User: Which surface of the target does this minibinder cover? The target is a YhaV family toxin from a type II toxin-antitoxin system of Alteromonas.

Target sequence: MKVHGWTFYWHKAFQIIYSNLLSEVVKLSEKDPDHFDQHPTFKLYESVNNCIFHRVAPDPAHKQFNLGDTFRERNMKHWRRVKKGMPYRFRLFFQYNSGEGAILLAWLNDHSTLRKHNAKTDVYTVFKKKVASGEIPNSFNDLLKECTAAQIQKSS

Starting binder: DKEISKFKRFFKILEALLSVAIKKLSSSSSDKKKKKRLARIIKRLKQLLTYLKFFFAFVVSEEKEEEE

Here is the predicted structure of the unmutated complex.
């Protein structure tokens, strides 16, 4: 599926959080059909999608997505994160490759991993651990392989 | 698989809610605040369905399941 000429992929780590958030929004729309869009859960979901389609897709190379010196790991400088347009203490992590014309949505945090300086649950601390453990592949090619493998299971 | 079934269920729920909201708006002869609220909700439901269609395509990206 293309947006602004980019093919989007998502990793299972992103899909898990996104699907849970979407599930909560659907539940909210059933329980309160007249006001569900006023709820913080809906606003978070709307912000995530707005960031993807209206900030990342138009220009994934934009400097607003630079991790900067927050990450001391030199092997992680290729990662990008969305801060602007996200609700306070939420981040969305992605990679892109112009040669492949692809954007890989890797992870976003939830209420258990909010941005909190010096906390073990801090979004950046948790993200670094997920990459270090291999839960989220560090390289673009390995991340892309897991995005496509998660969508395709040829025989079982 | 499980994810595909989940997304299909979300489609059905959101489309049903949208249909109800449209019927309420078209049959409403009442106050203008209710009409504005229903129009807002319809817009939000259509937006949710658009996002869902986009991400559902990635769940089933190998097949062209949308027909013209």
């Amino acid at each position: 599926m293309k947006v602004h000429g980019w093919t989007f992929y998502w990793h299972k780590a992103f899909q898990i959080i996104y699907s849970n958030l979407l599930s909560e929004v659907v539940k909210l729309s059933e329980k309160d059909p007249d006001h569900f869009d006023q709820h913080p859960t809906f606003k978070l979901y709307e912000s995530v999608n707005n960031c993807i389609f209206h900030r990342v897709a138009p220009d994934p190379a934009h400097k607003q997505f630079n991790l900067g010196d927050t990450f001391r790991e030199r092997n992680m400088k290729h990662w990008r994160r969305v801060k602007k347009g996200m609700p306070y203490r939420f981040r969305l992590f992605f990679q892109y490759n112009s040669g492949e014309g692809a954007i890989l949505l890797a992870w976003l945090n939830d209420h258990s991993t909010l941005r909190k300086h010096n906390a073990k649950t801090d979004v950046y601390t948790v993200f670094k651990k997920k990459v270090a453990s291999g839960e989220i592949p560090n390289s673009f090619n390995d991340l892309l392989k897991e995005c496509t493998a998660a969508q395709i299971q040829k025989s079982s | 698989d499980k994810e595909i079934s989940k997304f299909k269920r979300f489609f059905k729920i959101l489309e049903a809610l949208l249909s109800v909201a449209i019927k309420k708006l078209s049959s409403s002869s009442s106050d203008k605040k209710k009409k504005k609220r229903l129009a807002r909700i319809i817009k939000r439901l259509k937006q949710l369905l658009t996002y869902l269609k986009f991400f559902f395509a990635f769940v089933v990206s190998e097949e062209k399941e949308e027909e013209e």

Advisor: The binder's two helices cover a largely hydrophobic surface. Helix 1 lies over target Leu22 and Val26, while helix 2 runs from an acidic edge at target Asp34 and Asp37, past Phe36 and Tyr45, to an aromatic patch around Phe8, Trp10 and Phe53. All structures and effects on binding described here come from computation rather than experiment.

User: What's the predicted binding outcome of F7A?

Advisor: No meaningful shift. Binder Phe7 in helix 1 rests against target Leu22, and alanine gives up that contact, which suggests it contributes little. The parent sequence, meaning the best design so far, remains the starting one.

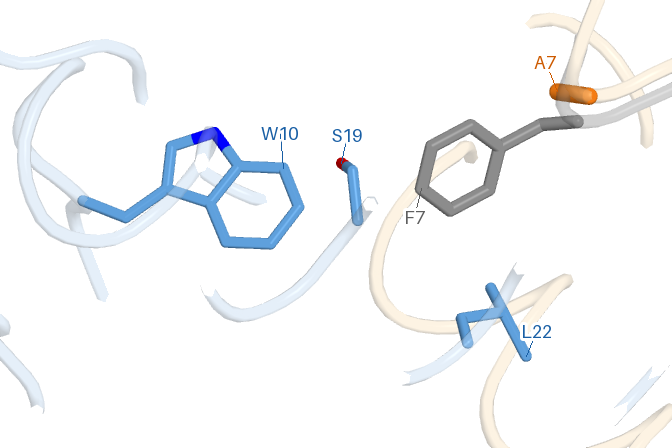
F7A near target Trp10, Ser19 and Leu22, with the old side chain gray, the new one orange and target residues blue. In every panel, a dashed line is a polar contact in that particular model; the text goes by what most predictions agree on, which may be fewer bonds.

User: Is the E3L variant expected to bind more tightly than the parent sequence?

Advisor: No; predicted binding is weaker. Binder Glu3, early in helix 1, only grazes target Gln15 and Ser19. Leucine settles against Ser19 and the pose shifts: binder Lys6 gains hydrogen bonds to target Ser19 and Ser23, but binder Phe10, Leu17 and Arg37 lose contacts. A greasy side chain may suit this polar edge poorly, and Glu3 stays.

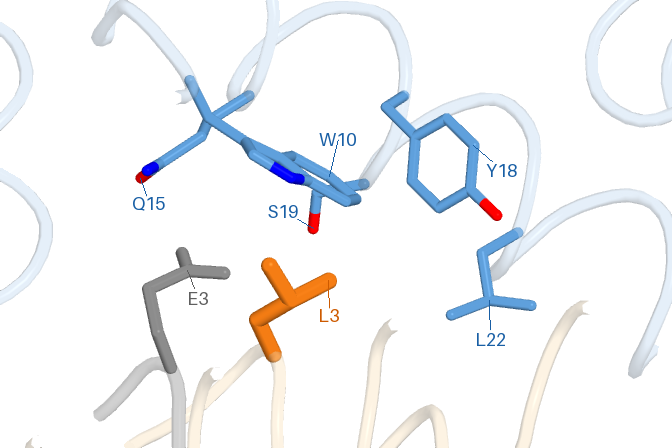
E3L beside target Gln15, Tyr18 and Ser19.

User: Does the E62P variant gain or lose affinity?

Advisor: Neither; modelled affinity is conserved. Late in helix 2, neither glutamate nor proline holds a lasting target contact here, which may be why a helix-breaking residue is tolerated. The substitution is not kept.

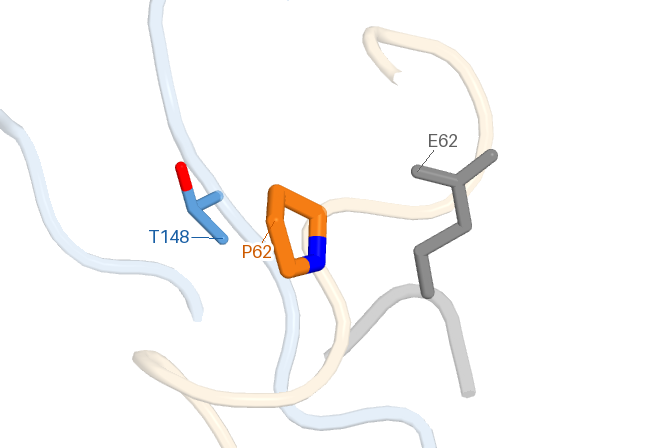
E62P near target Thr148, with the old binder laid onto the new pose.

User: What happens to affinity when L14F is introduced?

Advisor: Predicted affinity falls. Binder Leu14 in helix 1 touches target Val26, and phenylalanine also reaches Leu22 and Val25. However, binder Arg44 loses contact with target Phe36, so the larger ring may disturb neighboring packing. Leu14 stays.

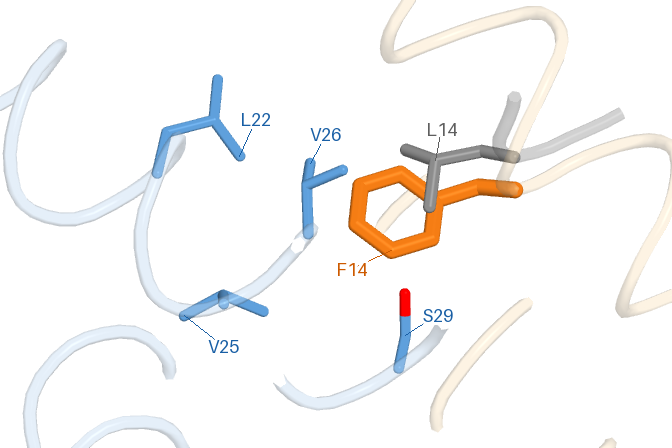
L14F among target Leu22, Val25, Val26 and Ser29.

User: What's your verdict on F10Y: a help, a hindrance, or neither?

Advisor: A help to predicted binding. At this helix 1 position, both rings lie against target Leu22, Ser23 and Val26. The added hydroxyl may suit the polar neighborhood of Ser23, but the unchanged contacts do not explain the gain. This design becomes the parent sequence.

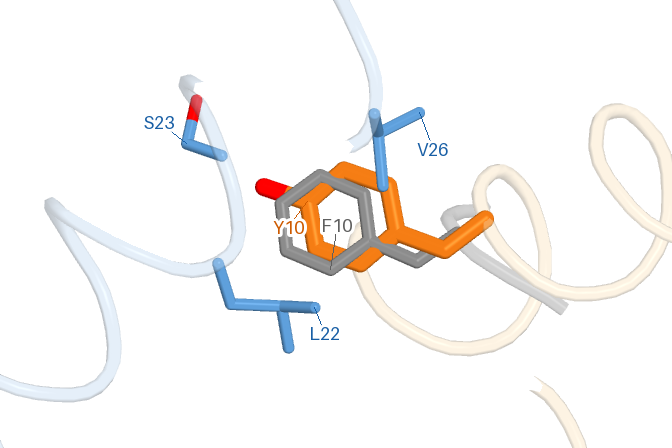
F10Y with target Leu22, Ser23 and Val26.

User: What's the binding outcome of A57I?

Advisor: A predicted reduction. Binder Ala57 in helix 2 meets Ala150 and Ile152 in the target's tail, whereas isoleucine keeps only Ile152. Although helix 1 gains contacts, binder Phe58 loses target Phe8 and Tyr9, and binder Leu52 loses target Leu22. The branched side chain may be too bulky here, and it is not kept.

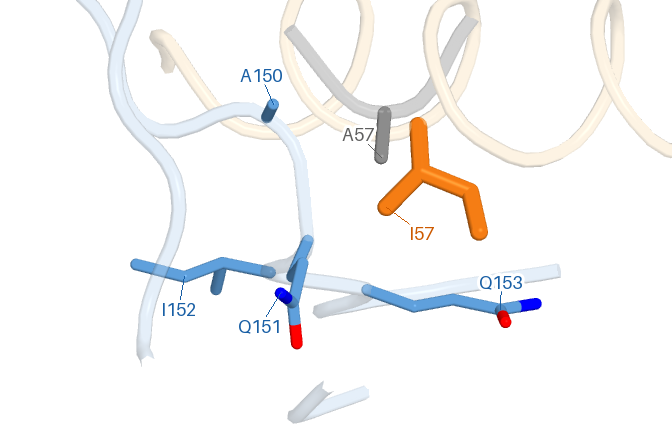
A57I beside target Ala150, Gln151 and Ile152.

User: Does the design with L17I, R37Y and R40F bind more tightly than the parent sequence?

Advisor: No; predicted binding is far weaker. In the parent sequence, Leu17 in helix 1 touches target Ser29, while Arg37 and Arg40 in helix 2 form salt bridges with target Asp34 and Asp37, respectively. The variant cannot be placed reliably, so its contacts are unknown. Losing positive charge opposite an acidic edge is a plausible cause, though no substitution is isolated. None is carried forward.

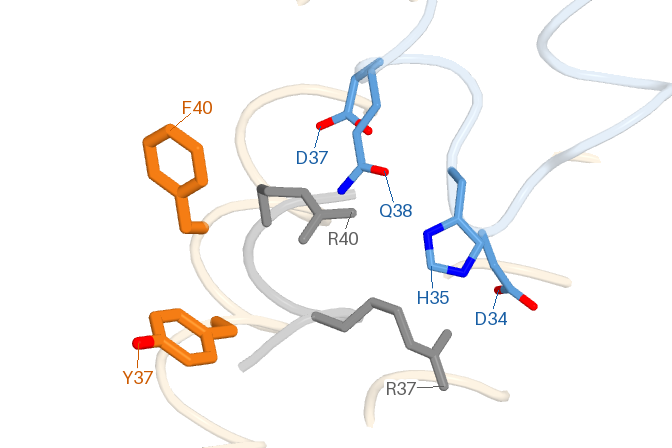
R40F and R37Y near target Asp34, His35 and Asp37, with the variant laid onto the earlier design's pose.

User: Does combining F54Y, F55L and F58G gain or lose affinity?

Advisor: It loses a great deal of predicted affinity. These helix 2 phenylalanines cover the target's aromatic patch. Binder Tyr54 keeps target Met1 and Phe53 but loses Val3 and Phe8, and binder Leu55 retains only target Tyr18. Binder Gly58 gives up the old ring's hold on target Phe8 to Trp10 and Thr148 to Ala150. The pose also shifts. Lost hydrophobic burial probably matters, but the blame cannot be divided, and the parent sequence stands.

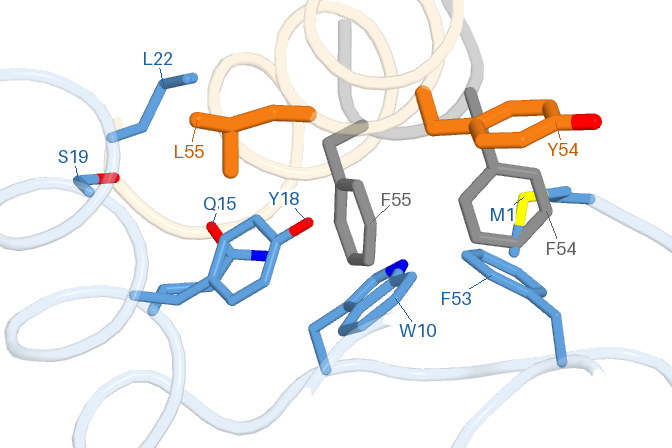
F55L and F54Y with target Met1, Trp10, Tyr18 and Phe53.

User: What happens to affinity with Y51W, A57S and E62Q?

Advisor: Computed affinity rises. All three lie in helix 2. Binder Trp51 keeps tyrosine's contacts with target Tyr45, Asn49 and Phe53 and adds Glu46. Binder Ser57 meets target Gln151 in place of Ala150 and Ile152. Binder Gln62 stays against target Thr148 but lacks the hydrogen bonds to target Trp10 and Gln15 that Glu62 makes in the F10Y design. The broader ring may help, though its share cannot be separated. All three join F10Y in the parent sequence.

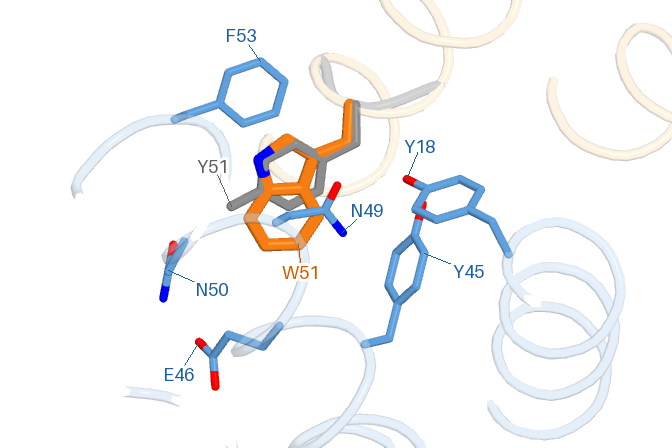
Y51W among target Tyr45, Glu46, Asn49 and Phe53.

User: Are E3P, F55G and F58P together a help, a hindrance, or neither?

Advisor: A hindrance to predicted binding. Binder Pro3 loses glutamate's faint contacts. Binder Gly55 only brushes target Trp10 and Tyr18 and loses Phe53, while binder Pro58 keeps target Thr148 and Ala150 but leaves the strand from Phe8 to Trp10. Removing the rings probably costs packing, and glycine and proline may also loosen the helix. None is kept.

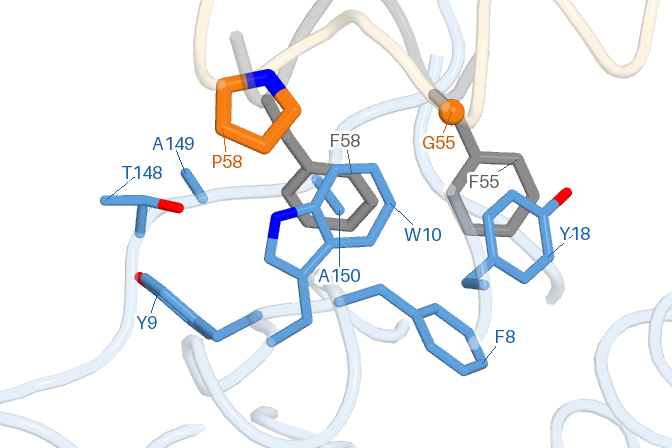
F58P and F55G with target Phe8, Trp10, Tyr18 and Thr148.

User: What's the binding outcome of V20R?

Advisor: No meaningful shift is predicted. Neither valine nor arginine at this helix 1 position engages the target steadily, so the added charge probably has no partner there. Val20 stays.

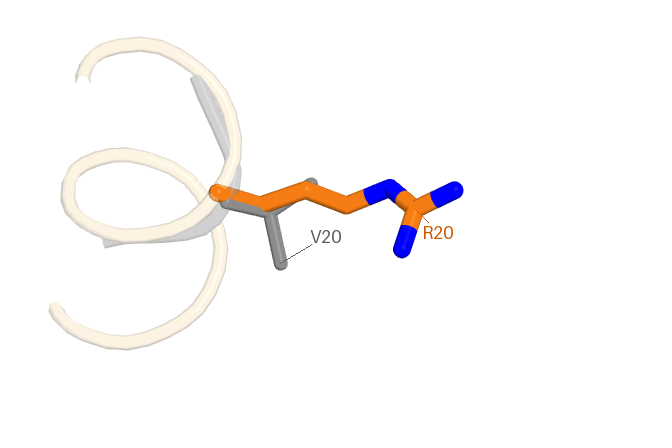
V20R, with no target residue close enough to be drawn.

User: Does the E65S variant bind more tightly than the parent sequence?

Advisor: No, modelled binding is essentially unchanged. Binder Glu65, near the end of helix 2, only skims target Thr148, and serine has no persistent contact, so there seems little to lose. Glu65 stays.

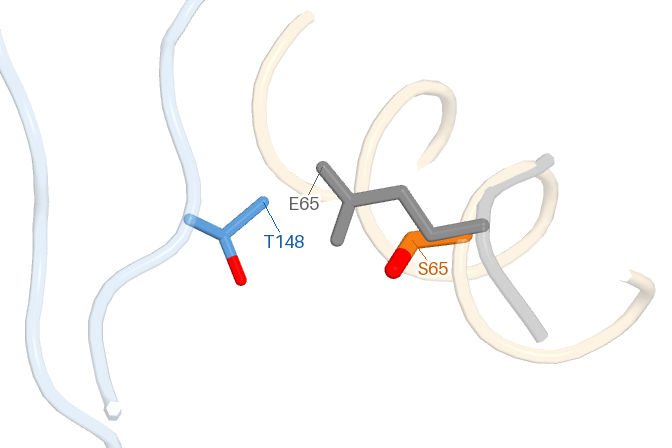
E65S near target Thr148.

User: Does the design with L14F, F55H and V59I gain or lose affinity?

Advisor: Neither; predicted affinity is conserved. Binder Phe14 reaches target Leu22 and Val26, and binder Ile59 sits more firmly on target Trp10 than valine does. Binder His55 keeps target Trp10 and Tyr18, loses Phe53, and adds Leu22 and a hydrogen bond to Ser19. Since L14F alone is unfavorable in the starting sequence, gains and losses may cancel here. The parent sequence stands.

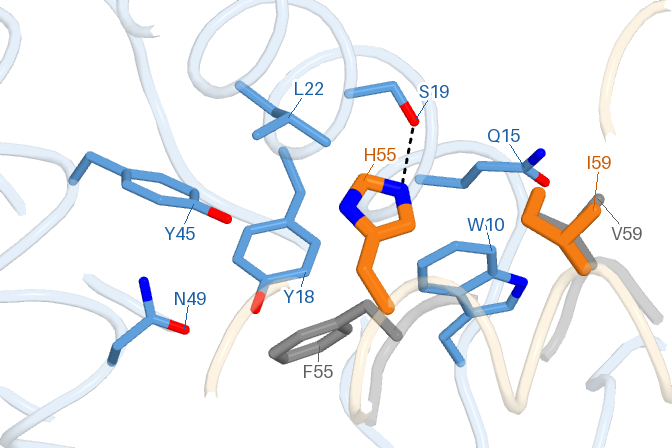
F55H and V59I with target Trp10, Tyr18, Ser19 and Leu22.

User: What happens to affinity when R40S is introduced?

Advisor: Computed affinity holds steady. Binder Arg40 forms a salt bridge with target Asp37 and a hydrogen bond to the Asp34 backbone, whereas serine hydrogen-bonds to Asp37. Binder Arg44 also loses its salt bridge to that aspartate, but binder Arg37 gains one, which may compensate. The substitution is not kept.

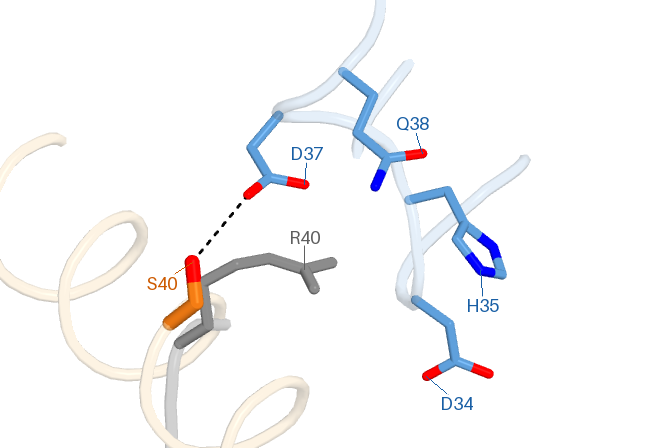
R40S beside target Asp34 and Asp37.

User: And your verdict on L45F?

Advisor: Neither help nor hindrance, by prediction. Binder Leu45 in helix 2 leans on target Phe36, and phenylalanine keeps that contact while adding Ser29. The site seems to have room for a ring without rewarding it, and Leu45 stays.

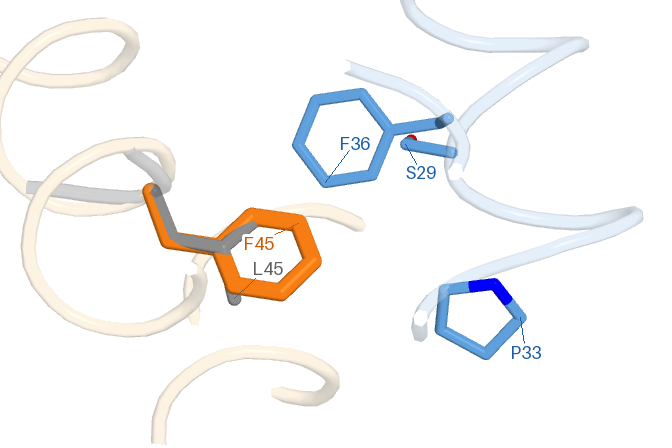
L45F with target Ser29, Pro33 and Phe36.

User: What's the binding outcome of Y10H, L48F and L52V together?

Advisor: No meaningful shift in predicted binding. Binder His10 keeps tyrosine's partners. In the middle of helix 2, Phe48 trades target Phe36 for Leu22 and Val26 while keeping Val25, Phe42 and Tyr45, and the shorter binder Val52 hardly reaches target Leu22. The packing appears to be redistributed without net benefit, so none is kept.

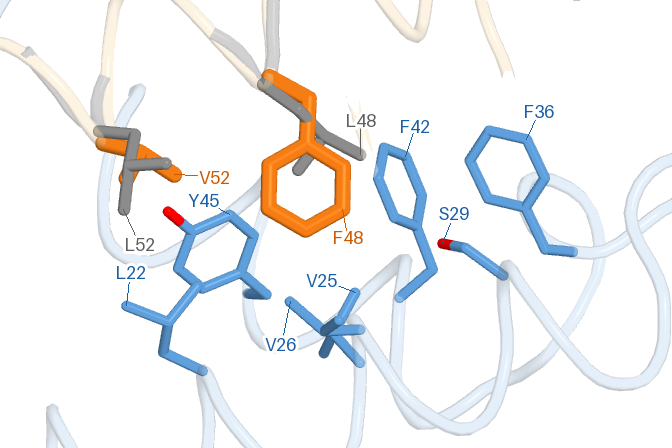
L48F and L52V among target Leu22, Val25, Phe42 and Tyr45.

User: Which design is best overall?

Advisor: The one carrying F10Y, Y51W, A57S and E62Q. It is predicted to bind better than the start, and its interface is modelled with confidence.

Final binder: DKEISKFKRYFKILEALLSVAIKKLSSSSSDKKKKKRLARIIKRLKQLLTWLKFFFSFVVSQEKEEEE

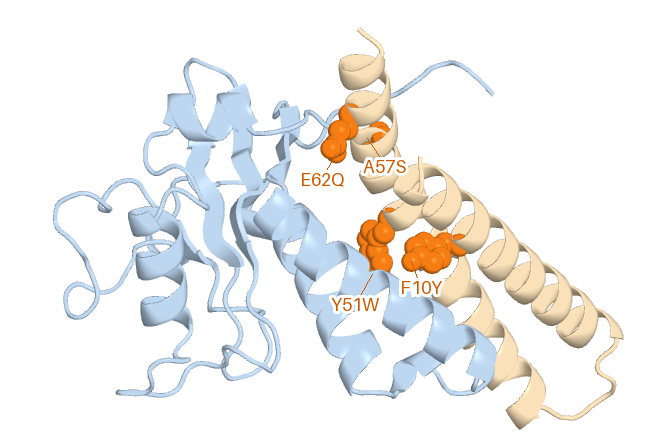
The whole final complex, with the target pale blue, the binder pale orange and side chains that differ from the start as orange spheres.

User: What does this target want from a binder?

Advisor: The predictions favor a long hydrophobic face on helix 2. Binder Phe54, Phe55 and Phe58 cover the target's aromatic patch, and histidine is tolerated at 55 in one combination. Binder Ile41, Leu45 and Leu48 supply nonpolar contacts around target Phe36. Tryptophan at binder position 51 is favored in company with Ser57 and Gln62, while on helix 1, tyrosine at 10 is the only substitution predicted to help by itself.

Opposite target Asp34 and Asp37, the predictions appear to favor positive charge from binder Arg37, Arg40 and Arg44, although Arg40 alone can give way to serine. They disfavor the combinations that turn both Arg37 and Arg40 aromatic or strip the rings from 55 and 58, as well as the lone substitutions to leucine at 3, phenylalanine at 14 and isoleucine at 57.